# Substitutions in a minibinder against a Ferrimonas DUF3718 protein

A surface leucine, set among lysines and arginines, was the most distinctive residue of this site on the DUF3718 domain-containing protein from Ferrimonas.

Target sequence: MKALTLTAVTLAASLAIPAQAAMTSAMEQSLIATCKASLTDSKLRFNKTMKVYRVNPYRVLDKLVCNGEDIATFAENHGASNNADYIRDRFLPGRVTIQDIAMHSNHLEVWFEQ

Starting minibinder, 74 residues: SKEAEVERLIDEAYDFLISILDNKDKMPREAVAQIVRTRGREFLRRLKAAAPEFPSWPMRFLIEDAQDVIKAYQ

Co-folded model of the target and the binder:
Amino acid sequence: MKALTLTAVTLAASLAIPAQAAMTSAMEQSLIATCKASLTDSKLRFNKTMKVYRVNPYRVLDKLVCNGEDIATFAENHGASNNADYIRDRFLPGRVTIQDIAMHSNHLEVWFEQ
Amino acid sequence: SKEAEVERLIDEAYDFLISILDNKDKMPREAVAQIVRTRGREFLRRLKAAAPEFPSWPMRFLIEDAQDVIKAYQ
């Protein structure tokens, strides 16, 4: 009887990384600033920030994810309920869920220290 | 350039409205109202004069916000 040495084959995973457009550093900074400005709970400060950083709210806010939350939920969960309502009422179509965002792969996600 | 002057006007008007928001509880209401009736109305006039040639979402929102502040202090 001969003992067979089983050689463990390590899976060399060449991970197929999905081709996704890289976000520029300037765009990332603009989106982080927009997320942070939502937390001021001031519509004026929020709108001014988007103007200064050249963030078009009609093109951006329905796709923006701040630290894992859509920007309106992000604002509400941090006590900025006036900005959360403003964003939902002015810029978000009907009912947009996290499932809808993930299914379309059409979101702008930023991560930052609060 | 005229575009650059309008951009400065928008920024100055935002800064003005934010200063009202930040200071309204630190001053007598009549003092705020006087500033709004003078400087606030002048900003609104300048924004409305520029808006037909320079339409933009910041211009539209700023005119709405300025009108609301002026109305609150009539």

The binder met the site with its first and third helices. All structures and binding effects here were computed, so however plausible, they remain unmeasured predictions. Every substitution was made in the binder, and each mutant was compared with the parent sequence, meaning the best design up to that point.

## Glutamate in place of Asp11

Asp11, on the first helix, formed a salt bridge with the target's Lys51. Lengthening it to glutamate left predicted binding about the same. Glu11 held no steady contact, which suggested that this bridge was dispensable, perhaps because the binder's Glu7 also paired with that lysine.

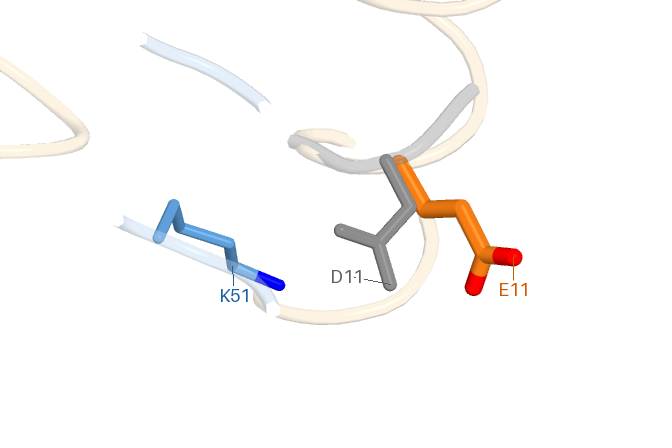
Glutamate (orange) in place of Asp11 (gray), with target Lys51 (blue). In every panel, a dashed line is a polar contact in that particular model; the description keeps to bonds found in a majority of the models.

## Lysine in place of Leu17, isoleucine in place of Asp65

Leu17 on the first helix and Asp65 on the third both lay against the target's Leu44, and Asp65 also paired with target Lys43. The predicted loss was large. The binder shifted to another pose, where both new residues only grazed target Tyr58. Putting a charge beside the leucine or removing the salt bridge could each have been responsible.

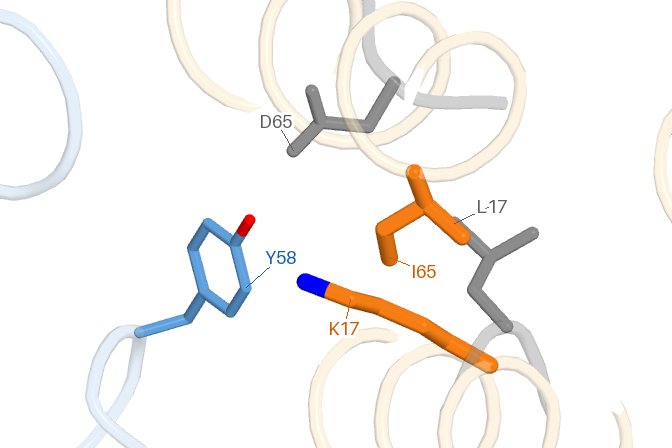
Lysine in place of Leu17 and isoleucine in place of Asp65, with target Tyr58 and the old binder overlaid on the new pose.

## Tyrosine in place of Glu64

From the third helix, Glu64 made a salt bridge to the target's Arg90. Tyrosine brought neither a predicted gain nor a loss. It found no lasting partner, so the bridge probably contributed little, as is common for charge pairs exposed to water.

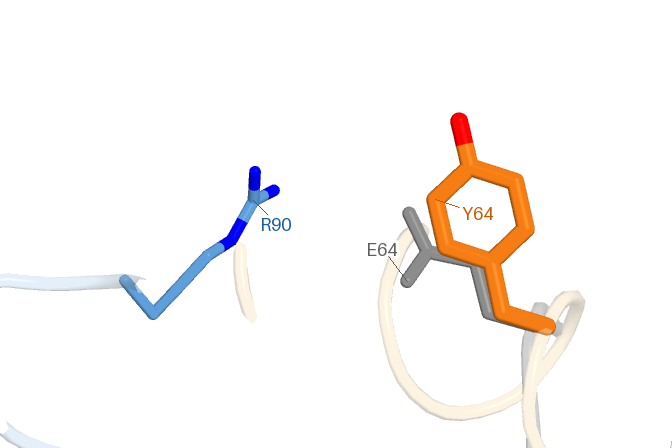
Tyrosine in place of Glu64, with target Arg90.

## Threonine in place of Asp11

This mutant exchanged the acid facing target Lys51 for a small, neutral side chain. Predicted binding held level. Thr11 hydrogen-bonded to the same lysine, further evidence that this position did not need a charge.

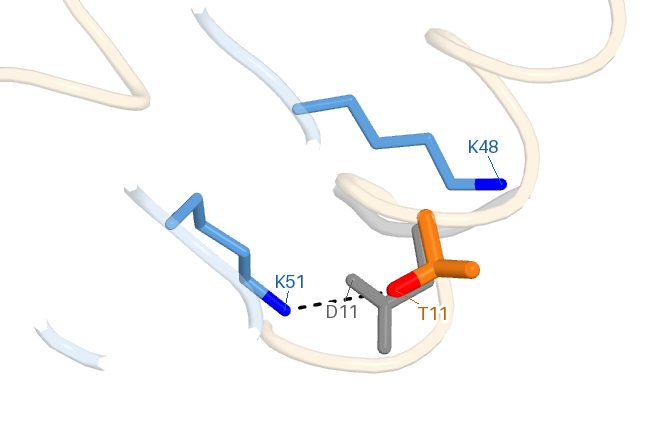
Threonine in place of Asp11, with target Lys48 and Lys51.

## Phenylalanine in place of Asp65

Here Asp65, which bridged to target Lys43 and touched Leu44, was replaced alone. A large predicted loss followed, and the binder could not be placed with confidence. There were no reliable new contacts to read, but the lost charge pair and the bulk of the ring were both plausible causes.

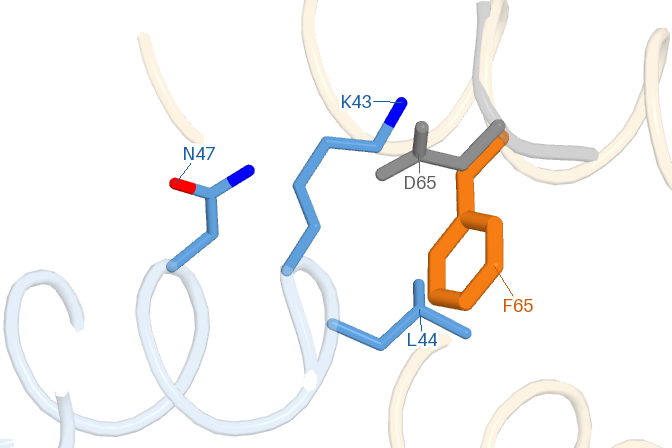
Phenylalanine in place of Asp65, overlaid on the parent's pose, with target Lys43, Leu44 and Asn47.

## Phenylalanine in place of Glu64

The same ring went in one position earlier, replacing the partner of target Arg90. The prediction was essentially unchanged. Like tyrosine, Phe64 made no stable contact. Of the two neighboring acids, Asp65 evidently mattered much more.

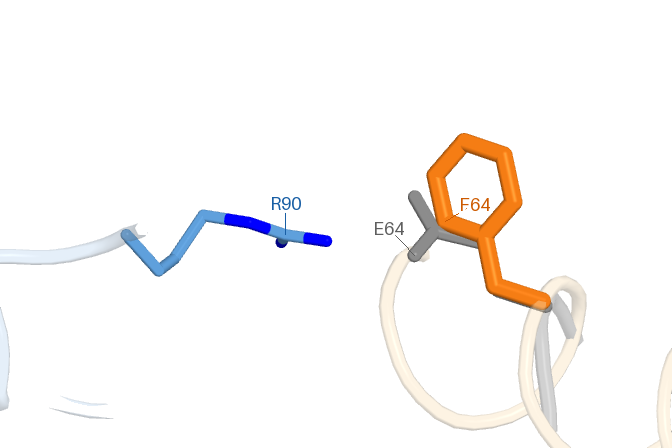
Phenylalanine in place of Glu64, with target Arg90.

## Glutamine in place of Asp15, glutamate in place of Leu21

On the first helix, Asp15 paired with target Lys48, while Leu21 only brushed target Ser42, Leu44 and Arg45. Together the substitutions gave a predicted gain, and this mutant became the parent sequence.

Glu21 hydrogen-bonded to Ser42, rested against Leu44 and formed a salt bridge with Arg45, whereas Gln15 hardly reached Lys48. Glutamate seemed the likelier contributor, since its methylenes can cover a leucine while its carboxylate reaches polar groups, but this mutant alone could not separate the two.

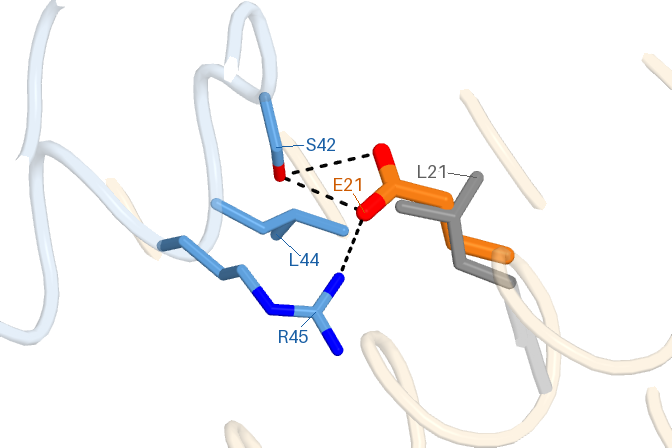
Glutamate in place of Leu21, with target Ser42, Leu44 and Arg45.

## Leucine in place of Trp57

Trp57, on the third helix, lay against the target's Met50, Lys51 and Pro57. With leucine there, no clear predicted gain or loss emerged. Leu57 touched target Tyr58, and the binder's Phe61 picked up target Asn47 and Pro57, a repacking that may have made up for the missing ring.

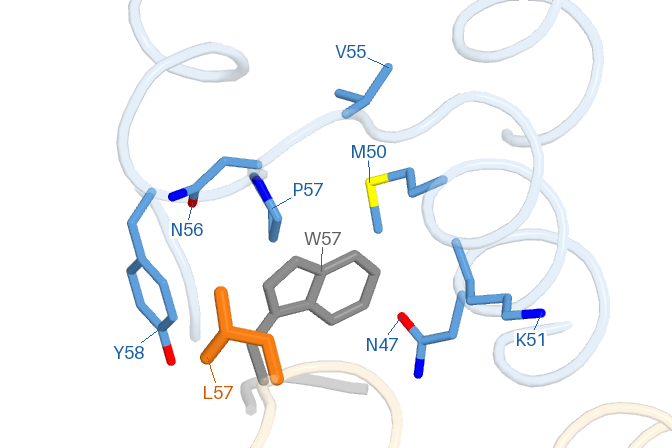
Leucine in place of Trp57, with target residues including Met50, Lys51, Pro57 and Tyr58.

## Tyrosine in place of Glu21, lysine in place of Trp57

Glu21 had engaged target Ser42, Leu44 and Arg45, and Trp57 had covered the patch around target Met50. Replacing both caused a large predicted loss and left no dependable pose. Tyrosine could not supply the salt bridge, and lysine brought positive charge toward an already positive surface, so either might have done the damage.

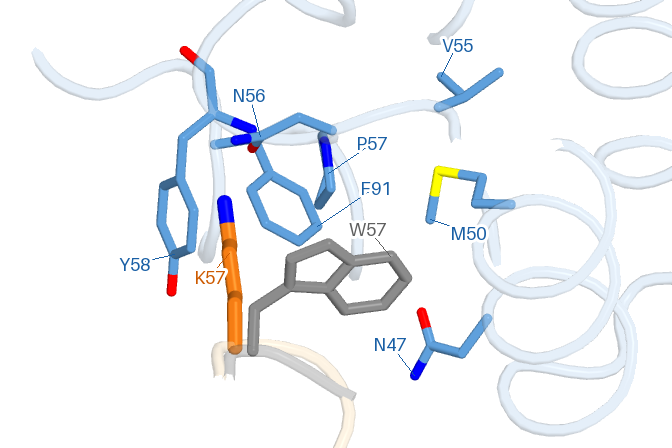
Lysine in place of Trp57, overlaid on the parent's pose, with target residues including Met50, Pro57 and Tyr58.

## Tryptophan in place of Tyr14, tyrosine in place of Asp22

Along the first helix, Tyr14 sat against target Leu44, Asn47 and Lys48, and Asp22 paired with target Arg45. This mutant suffered a large predicted loss, and its placement was uncertain. The indole may have been too big for the space, or the bridge to Arg45 may have been needed; neither substitution was tried alone.

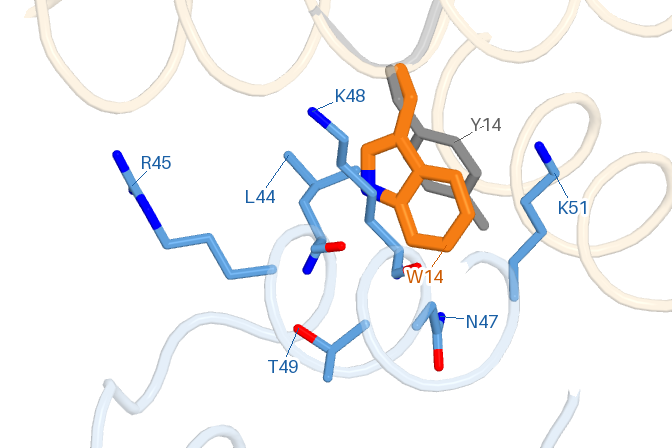
Tryptophan in place of Tyr14, overlaid on the parent's pose, with target residues including Leu44, Asn47 and Lys48.

## Phenylalanine in place of Tyr14

This substitution removed only the hydroxyl from the ring touching target Leu44, Asn47 and Lys48. The result was a predicted gain, and Phe14 joined the parent sequence.

The ring now contacted target Asn47, Lys48 and Lys51, and the binder's Ile18 gained packing against Lys48. Lysine has a long hydrocarbon stem beneath its charge, and a fully nonpolar ring probably settled more comfortably against those stems.

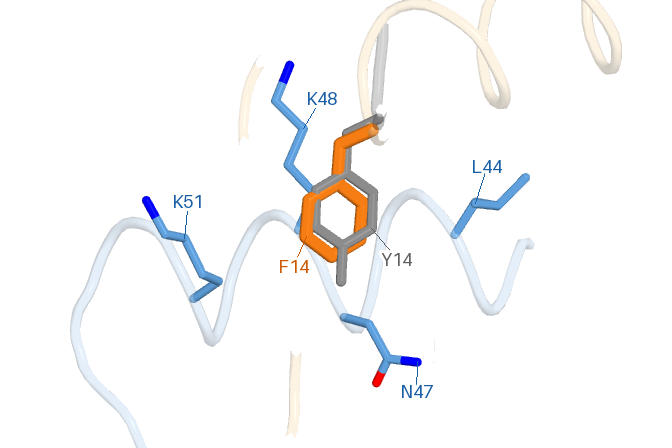
Phenylalanine in place of Tyr14, with target Leu44, Asn47, Lys48 and Lys51.

## Tyrosine in place of Glu7, histidine in place of Phe61

Glu7, early in the first helix, bridged to target Lys51, while Phe61 on the third covered target Lys43, Leu44 and Asn47. The pair came out about even in predicted binding. Tyr7 lay along Lys51 and hydrogen-bonded to it, and His61 hydrogen-bonded to target Tyr58 and Tyr86 and touched Phe91. The new contacts may simply have offset the lost ones.

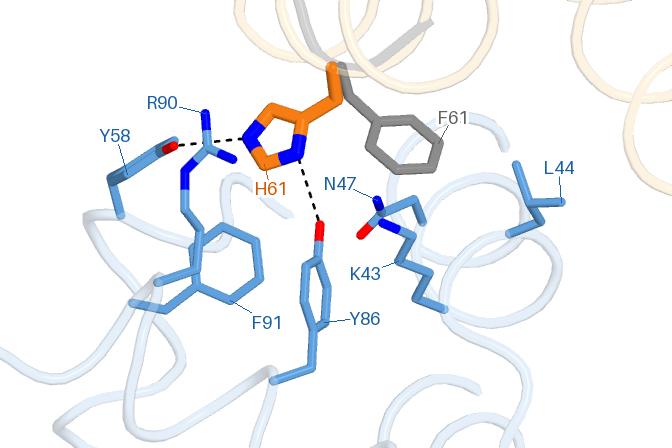
Histidine in place of Phe61, with target residues including Leu44, Tyr58, Tyr86 and Phe91.

## Valine in place of Leu17

Leu17 touched just the target's Leu44. Shortening it to valine produced a large predicted loss. Val17 kept no steady contact, and the binder adopted a different pose. Being hydrophobic was apparently not enough: valine has less reach than leucine and is also less favorable in a helix.

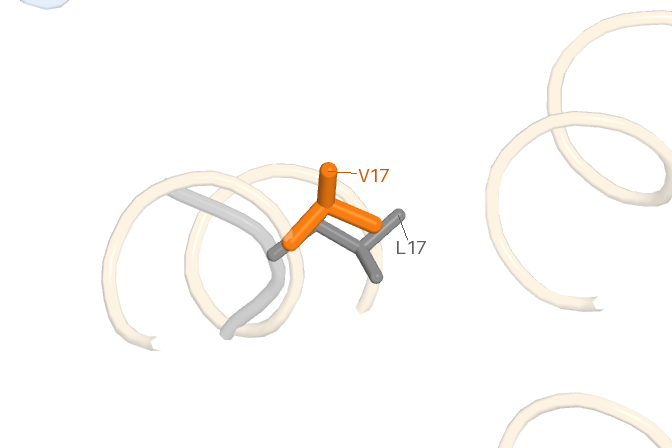
Valine in place of Leu17, with the old binder overlaid on the new pose and no target residue near enough to draw.

## Histidine in place of Phe14, tyrosine in place of Trp57

Phe14 contacted target Asn47, Lys48 and Lys51, and in this parent Trp57 spanned target Asn47, Met50, Lys51, Pro57 and Tyr58. The mutant showed a predicted loss. His14 retained Asn47 and Lys48, Tyr57 met target Asn56 and Tyr58, and the binder's Phe61 added Pro57. Neither new ring packed against Lys51, which may explain the decline.

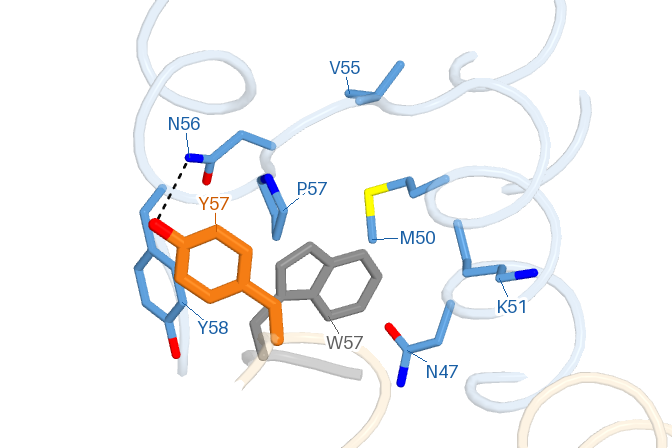
Tyrosine in place of Trp57, with target residues including Lys51, Asn56 and Tyr58.

## Aspartate in place of Gln15

Gln15, which only skimmed target Lys48, was returned to the starting aspartate. Predicted binding barely moved, and the parent kept glutamine. The salt bridge re-formed without evident benefit, which pointed to Glu21 as the source of the earlier paired gain.

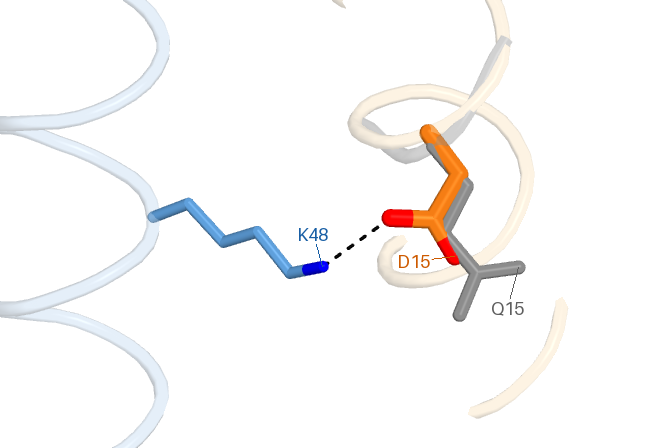
Aspartate in place of Gln15, with target Lys48.

## Leucine in place of Phe14, aspartate in place of Pro58

Phe14 lay across target Asn47, Lys48 and Lys51, and Pro58 on the third helix also leaned on Lys51. A predicted loss resulted. Leu14 kept only Lys48, Asp58 scarcely reached Lys51, and the binder's Trp57 lost contact with that lysine too. Reduced packing around Lys51 was again a likely cause, though neither substitution could be singled out.

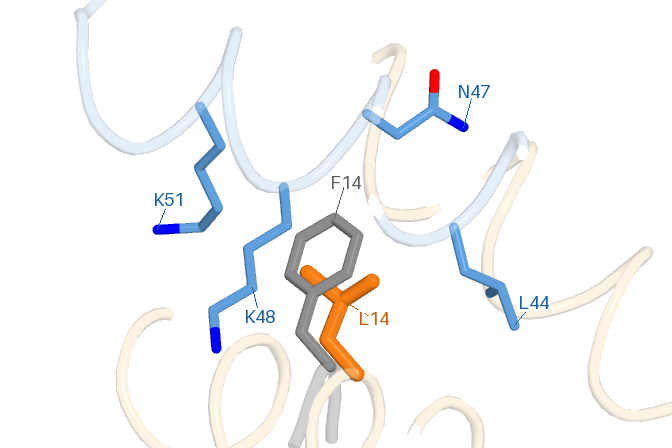
Leucine in place of Phe14, with target Leu44, Asn47, Lys48 and Lys51.

## The best design and what the target favored

The best design carried phenylalanine in place of Tyr14, glutamine in place of Asp15 and glutamate in place of Leu21. It showed a large predicted gain over the start, with a confidently modelled interface.

Final sequence: SKEAEVERLIDEAFQFLISIEDNKDKMPREAVAQIVRTRGREFLRRLKAAAPEFPSWPMRFLIEDAQDVIKAYQ

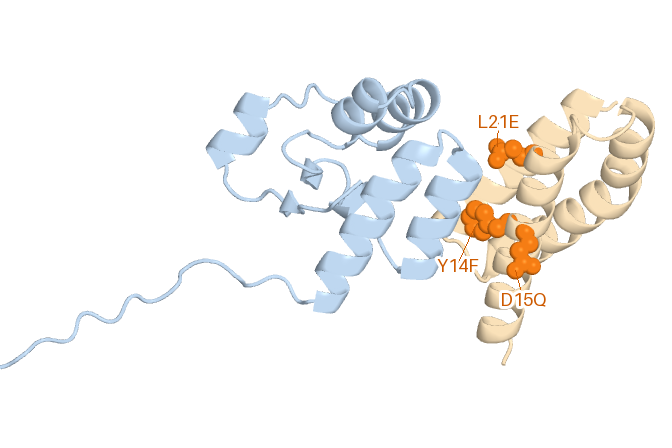
The final complex, with the target pale blue, the binder pale orange and the side chains that differ from the start as orange spheres.

The predictions favored a binder that covered the target's Leu44 and paired acids with the basic residues on either side. On the binder, that meant leucine at 17, glutamate at 21 and aspartate at 65. They also favored phenylalanine at 14 against the target's Lys48 and Lys51, supported by nonpolar packing from binder positions 57 and 58, with tryptophan or leucine serving at 57.

Salt bridges were not equally valuable: those from binder positions 11, 15 and 64 could come or go with little predicted effect. The clearest things to avoid were valine at 17 and phenylalanine at 65. On the less certain evidence of paired substitutions, the predictions also disfavored lysine at 17 or 57, tyrosine replacing the acids facing target Arg45, and tryptophan, histidine or leucine at 14.